Mutations in a minibinder against an archaeal SCP2 domain

A lone tryptophan stood out in the target's binding site, among helices rich in leucine, isoleucine and phenylalanine. The target was an SCP2 sterol-binding domain-containing protein from a Candidatus Lokiarchaeota archaeon, and the binder was a helical protein of 77 residues. All structures and binding outcomes described here were predicted by computation, and none came from an assay.

Target sequence: MDKTGLVDPKARGFAGLIKSIMEPLNENLEFKEKFKTLDRKFLINASNLNHAAFISVNHGILKVESVPNKPESNLKKKMIGWDGYLSMDSQIFLALAMNRISIVGIGIKWLLRKVKMRGILKLLSLLSIFEFLKN

Starting binder sequence: SEELATRLQREMAKAFKAGDEKKAIEIASTPELVKEAQRLLGIDDTEGLSQPSRDYIQFLKIMLGKNLKKFLKKFFL

The predicted pose of the binder on its target:
């Protein structure tokens, strides 16, 4: 936790869930080789809950930590240094999880500012990482 | 009530373990379990949870990982 003290190595709340989904990738040798030169940081926020998940991939090592998401200024790029940002209410995450919202539906929520995204090109790296997750 | 949520979690887990994903999603989408999912998504410590709640968290983890991947694929590519 460099400049601000906001990034908590204990993955609290929502970040703990994200940690349990993603940190098993550290045991996947193909993942570690493919991303051994990557240095990227992502922030995934459940805006109605209390914590955002701060995901760093540094030289083939993936780590998930937490950031308290109140006040909202804690989540600014200059405060915690993410490259890609995704934020939505937990209900939208659940709708995604249950395949009950379409790509058009997500697009509408993005236009309405209910889904927030920053660093869109960097979020493509996150997709590549997610392709290693087991079904 | 807690008894209803526990029962629904057990039925959801039973359907999911049997490979009936559609049934599991249907049960998980009930108002009682949606409310419980929002609570479970925010807690720090899962070790004190009942087995039905742990099974529900496991279901949520699997479905979120799978369908967030699909979302990123469709939205960006």
């Amino acid at each position: 936790m460099d400049k601000t003290g906001l990034v908590d190595p204990k993955a609290r709340g929502f970040a703990g869930l994200i940690k349990s989904i993603m940190e098993p990738l550290n045991e996947n040798l193909e993942f570690k080789e493919k991303f051994k030169t990557l240095d990227r940081k992502f922030l995934i926020n459940a805006s109605n809950l209390n914590h955002a998940a701060f995901i760093s991939v540094n030289h083939g090592i993936l780590k998930v930590e937490s950031v308290p998401n109140k006040p909202e200024s804690n989540l600014k790029k200059k405060m915690i240094g993410w490259d890609g940002y995704l934020s939505m209410d937990s209900q939208i995450f659940l709708a995604l999880a249950m395949n009950r919202i379409s790509i058009v539906g997500i697009g509408i929520k993005w236009l309405l500012r209910k889904v927030k995204m920053r660093g869109i090109l960097k979020l493509l790296s996150l997709l590549s990482i997610f392709e290693f997750l087991k079904n | 009530s807690e008894e209803l949520a526990t029962r629904l979690q057990r039925e959801m887990a039973k359907a999911f373990k049997a490979g009936d994903e559609k049934k599991a999603i249907e049960i998980a989408s009930t108002p009682e379990l949606v409310k419980e999912a929002q609570r479970l998504l925010g807690i720090d410590d899962t070790e004190g949870l009942s087995q039905p709640s742990r099974d529900y968290i496991q279901f949520l983890k699997i479905m979120l990982g799978k369908n967030l991947k699909k979302f990123l694929k469709k939205f960006f590519l």

Each design added mutations to the running best, initially the starting binder, and was compared with it.

1. The first design combined Ile57→Val and Lys74→Leu in the binder's fourth helix. Ile57 had grazed target Leu17, and Lys74 had rested on target Ile103. The substitutions were predicted to be neutral for affinity and were not kept. Each new side chain met the same partner as before, suggesting that the pair added little useful hydrophobic contact.

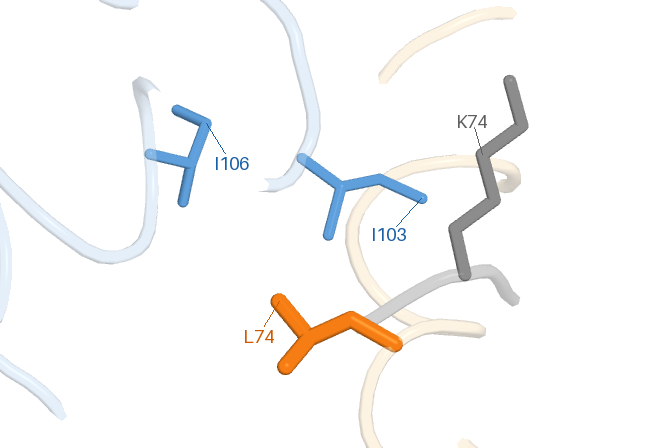
Lys74→Leu beside target Ile103 and Ile106, with the old side chain gray, the new one orange and target residues blue. Throughout, dashed lines are the polar contacts of just the one model drawn; some don't hold up in repeat predictions, and the text doesn't count them.

2. Leu72→Phe enlarged a fourth-helix residue that lay against target Leu126, Leu127 and Phe130. It was expected to leave binding about as it was, and was set aside. The ring also reached target Leu86, while binder Lys61 lost its hydrogen bond to target Ser20. This nonpolar patch apparently accepted either side chain.

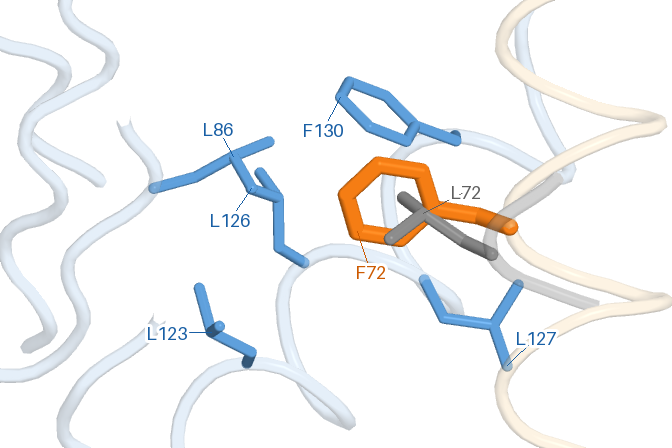
Leu72→Phe with target Leu86, Leu123, Leu126, Leu127 and Phe130.

3. Val34→Phe and Ala37→Leu added bulk to the third helix, where Val34 had brushed target Leu94 and Ala37 had packed against it. In the prediction, the pair appeared to impair binding severely and was dropped. Both new residues met Leu94, and Phe34 also reached target Gln91, but binder Leu64 lost contact with target Phe93. Crowding may have disturbed the neighboring helix, though neither mutation could be blamed individually.

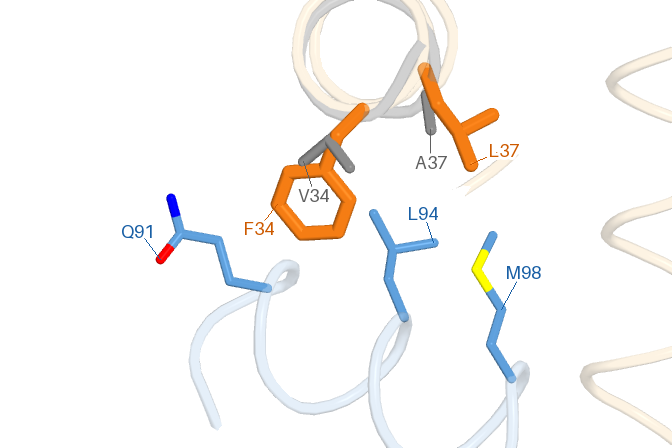
Val34→Phe and Ala37→Leu with target Gln91, Leu94 and Met98.

4. Leu68→Phe altered a fourth-helix residue that rested on target Phe130. The variant lost much of its predicted affinity and was discarded. The ring added contacts with target Leu86 and Phe93, but the binder shifted, separating its Phe71 and Lys74 from target Ile106 and Ile103, respectively. The ring probably did not fit without displacing the helix.

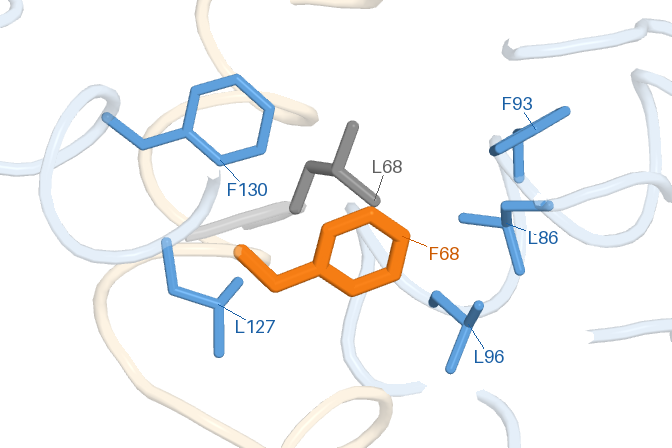
Leu68→Phe with target Leu86, Phe93, Leu96, Leu127 and Phe130.

5. Leu41→Lys put a charge in the third helix, where the leucine had packed against target Leu17 and Leu94 and shared a backbone hydrogen bond with target Phe14. The computed verdict was strongly detrimental, and leucine stayed. No reliable binding arrangement emerged, so new contacts could not be assigned. Burying a charged amine between leucines would plausibly cost hydration with nothing to repay it.

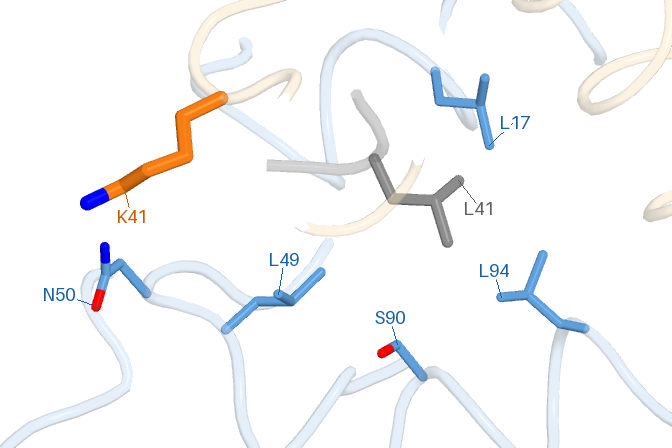
Leu41→Lys, with the variant laid onto the earlier design's pose, near target Leu17, Leu49, Asn50, Ser90 and Leu94.

6. Ser29→Glu changed a second-helix residue that had touched and hydrogen-bonded to target Arg100. The binder bearing it was predicted to engage the target less tightly than the running best, and was rejected. Glu29 formed a salt bridge with Arg100 and touched target Met98, while binder Leu41 lost target Leu17. These contacts did not clearly explain the decline.

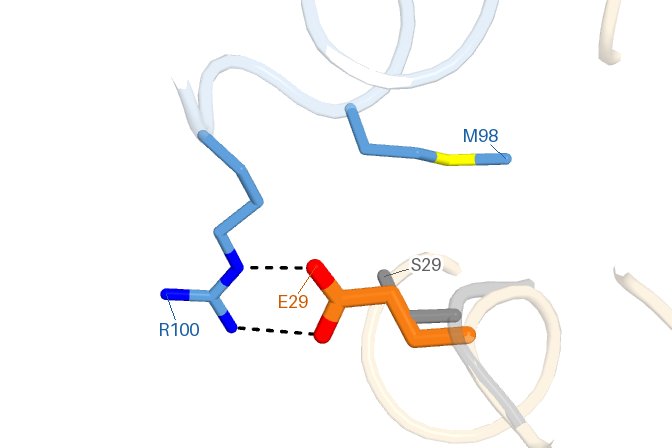
Ser29→Glu with target Met98 and Arg100.

7. Glu26→Asp in the second helix was paired with Gly65→Ala in the fourth. Glu26 had barely reached target Arg100, and Gly65 had skimmed target Ile21 and Leu133. The substitutions enhanced predicted affinity, and this design became the running best. Asp26 formed a salt bridge with Arg100, while Ala65 remained a marginal contact. The ion pair or alanine's greater helix propensity could have helped, but neither mutation was tested alone.

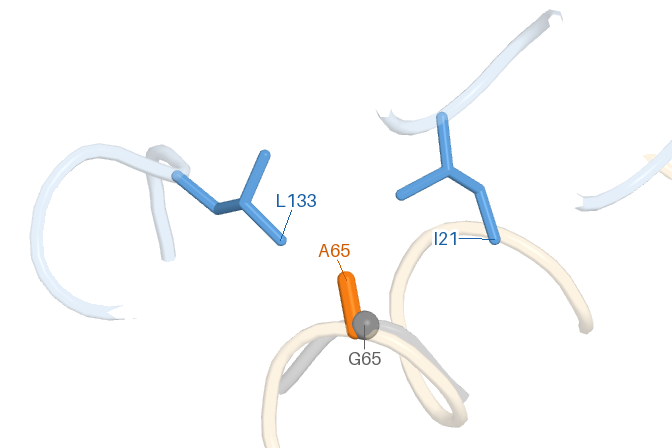
Gly65→Ala with target Ile21 and Leu133.

8. Lys61→Arg came with Leu77→Gln at the binder's C-terminus. Lys61 had lain along target Leu17, Ser20 and Ile21, hydrogen-bonding to the serine, and Leu77 had touched target Leu127. Binding was expected to stay much the same, and neither mutation was retained. Arg61 kept the packing without the hydrogen bond, and Gln77 had no stable partner. Neither lost interaction seemed essential.

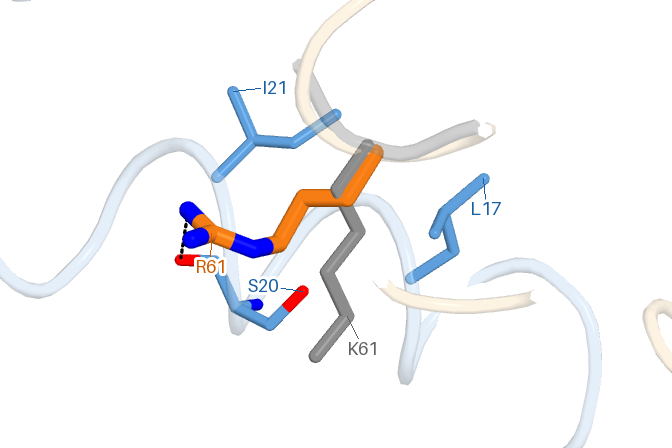
Lys61→Arg with target Leu17, Ser20 and Ile21.

9. Leu72→Phe was tried on the new running best, in which the leucine touched target Leu127 and Phe130. It appeared to have little effect on modelled binding and was again left out. The ring added target Leu86 and Leu126, reinforcing the inference that leucine already covered this patch adequately.

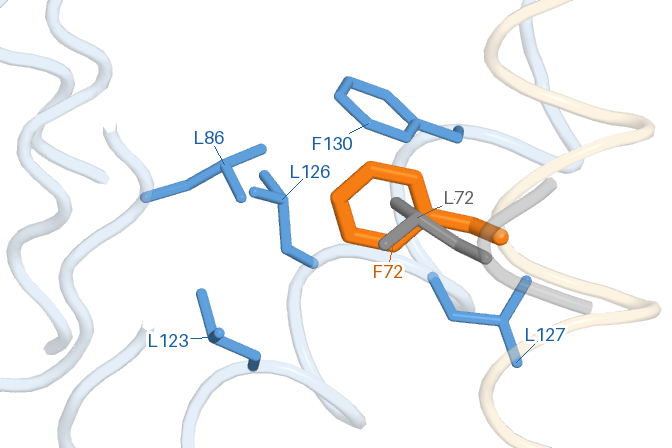
Leu72→Phe among target Leu86, Leu123, Leu126, Leu127 and Phe130.

10. Met63→Tyr replaced a fourth-helix residue lying on target Ala97. The variant roughly kept its predicted affinity and was not adopted. Tyrosine met only the same alanine, whose small side chain probably offered a ring little extra surface.

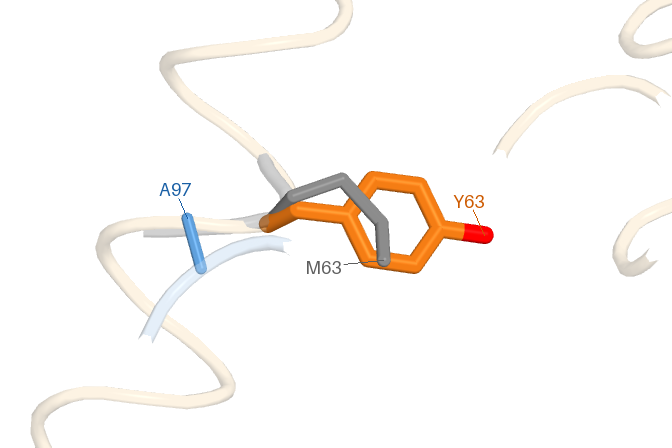
Met63→Tyr with target Ala97.

11. Phe75→Leu removed a ring near the end of the fourth helix that had contacted target Ile103, Ile106, Trp110 and Met117. The computed verdict was inconsequential, and phenylalanine stayed. Leu75 retained only Met117, while binder Leu72 regained target Leu126. Despite its broad reach, the ring apparently contributed little that was indispensable.

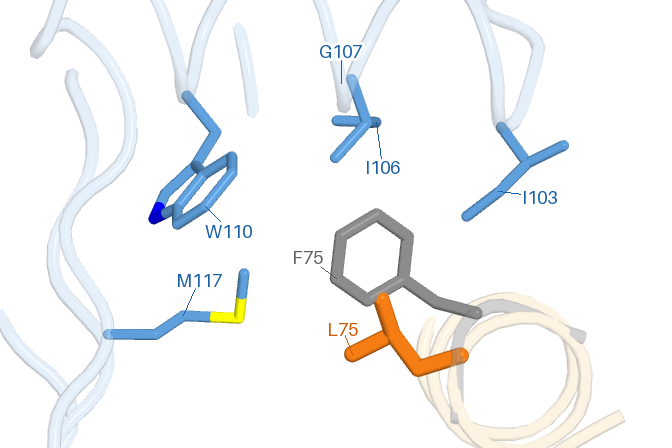
Phe75→Leu with target Ile103, Ile106, Gly107, Trp110 and Met117.

12. Phe76→Leu made the same exchange one position along, where the ring had met target Met117, Ile120, Leu123 and Leu124. This binder was predicted to engage the target more tightly and became the running best. Leu76 kept only Leu123 and Leu124, but binder Phe75 gained target Gly107 and binder Leu77 gained target Leu124. The smaller side chain may have let the end of the helix settle better.

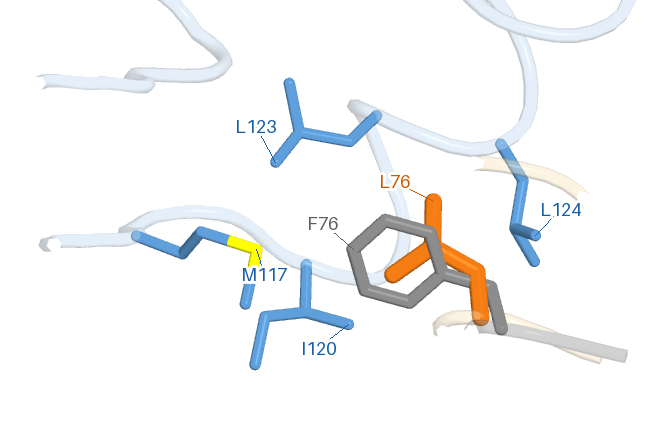
Phe76→Leu with target Met117, Ile120, Leu123 and Leu124.

13. Ser29→Lys replaced the serine that hydrogen-bonded to target Arg100. The substitution was neutral for predicted affinity and was not kept. Lys29 lay against the arginine despite their like charges, and binder Asp26 lost its salt bridge to it. Since glutamate had fared worse here, charge pairing with Arg100 seemed a poor guide to the outcome.

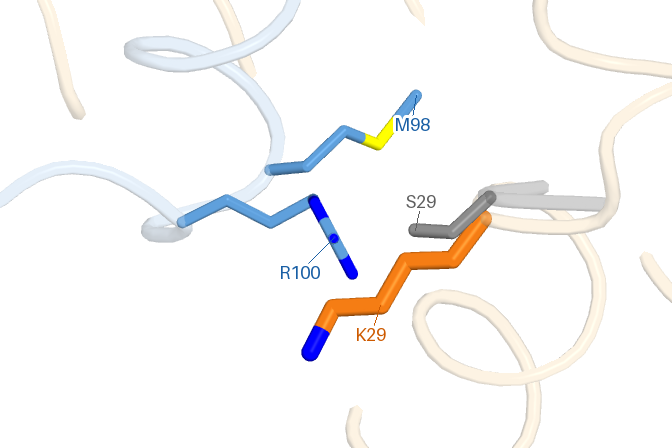
Ser29→Lys with target Met98 and Arg100.

14. Phe71→Thr shortened a fourth-helix side chain that had spanned target Leu96, Ile103 and Ile106. It was expected to weaken binding and was dropped. Threonine reached only Leu96, and binder Leu72 lost target Leu127. A small, polar residue with modest helix propensity was probably a poor substitute for a ring covering the isoleucines.

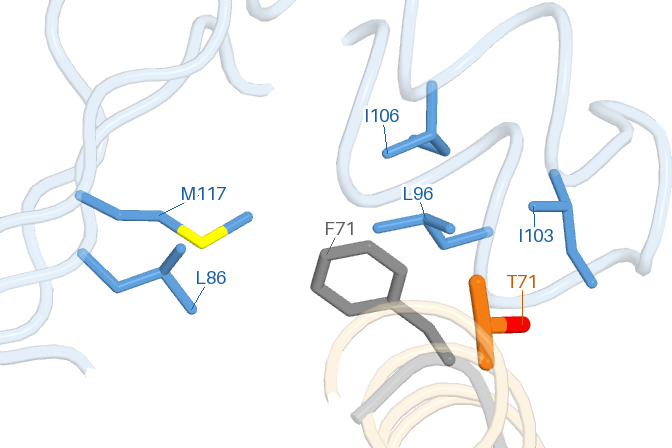
Phe71→Thr with target Leu86, Leu96, Ile103, Ile106 and Met117.

15. Lys74→Tyr revisited the binder residue resting on target Ile103. It appeared to have no appreciable effect on predicted binding and was set aside. Tyrosine touched only that isoleucine, as leucine had in the first design, suggesting a tolerant position at the interface's edge.

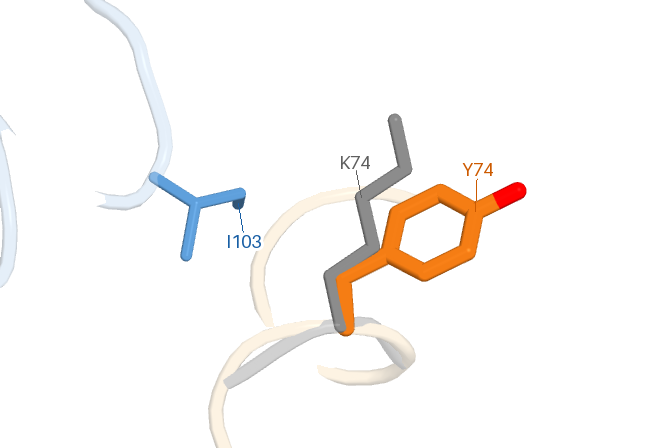
Lys74→Tyr with target Ile103.

16. Ala28→Lys lengthened a second-helix residue that sat against target Met98. The variant suffered a large loss of predicted affinity and was discarded. Lys28 still touched Met98, and the contacts offered no clear explanation. A long, charged side chain may have been hard to accommodate in a space suited to a methyl group.

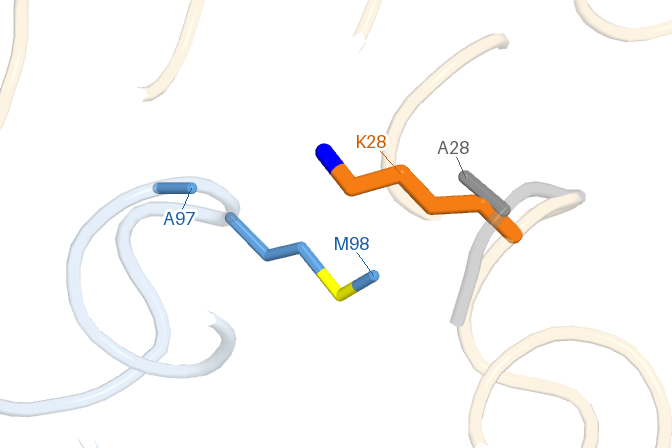
Ala28→Lys with target Ala97 and Met98.

17. Lys61→Phe exchanged the fourth-helix lysine that had packed along target Leu17, Ser20 and Ile21 and hydrogen-bonded to Ser20. The computed verdict was beneficial, and this design became the running best. The binder shifted, seating Phe61 among target Phe14, Ile18, Ile21 and Phe130. Binder Val34 took over target Met98 from Ile25 and Ala28, Phe16 gained target Lys134, and the Asp26 salt bridge disappeared. The ring probably suited a hydrophobic pocket that charged lysine and arginine had not entered.

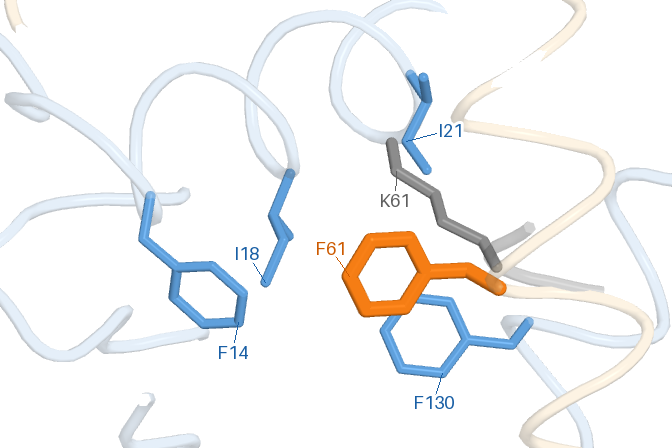
Lys61→Phe, with the old binder laid onto the new pose, among target Phe14, Ile18, Ile21 and Phe130.

18. Lys69→Gln altered a fourth-helix residue that now packed on target Leu127, hydrogen-bonded to Ser128 and formed a salt bridge with Glu131. This binder was predicted to engage the target about as tightly as the running best, and lysine stayed. Gln69 only grazed those partners and target Leu124. The lost polar bonds were perhaps worth little in competition with water.

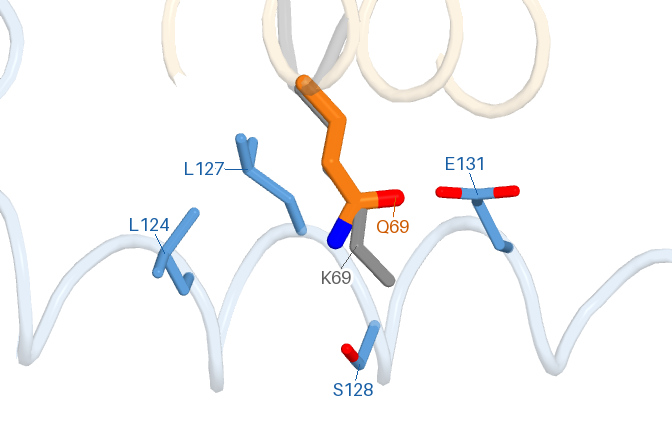
Lys69→Gln with target Leu124, Leu127, Ser128 and Glu131.

The best design overall was the seventeenth, carrying Glu26→Asp, Lys61→Phe, Gly65→Ala and Phe76→Leu. It was predicted to bind far better than the starting binder, with a confidently modelled interface.

Final binder sequence: SEELATRLQREMAKAFKAGDEKKAIDIASTPELVKEAQRLLGIDDTEGLSQPSRDYIQFLFIMLAKNLKKFLKKFLL

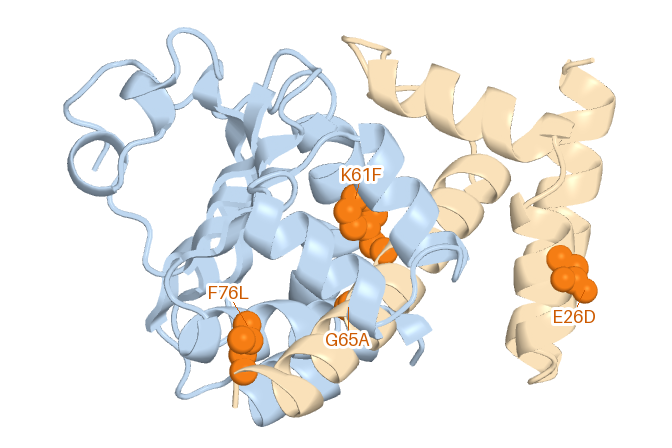
The final complex, with the target pale blue, the binder pale orange and side chains that differ from the start shown as orange spheres.

The predictions favored a hydrophobic interface carried mainly by the binder's fourth helix, with side chains sized to their places. They favored phenylalanine at binder position 61, among target Phe14, Ile18, Ile21 and Phe130, and at 71, over target Ile103 and Ile106. Leucine was preferred at 41, against target Leu17 and Leu94; at 68, finally against target Leu86 and Leu127; and at 76, finally against target Trp110. Leucine and phenylalanine served equally at 72 and 75, and positions 63, 69 and 74 tolerated the replacements tried. Asp26 and Ala65 were supported only as a pair.

The predictions argued against lysine at binder positions 28 and 41, glutamate at 29, phenylalanine at 68, threonine at 71, and enlarging 34 and 37 together, although these were all tested before Phe61 shifted the pose. Overall, they favored well-fitted nonpolar packing over added bulk or salt bridges.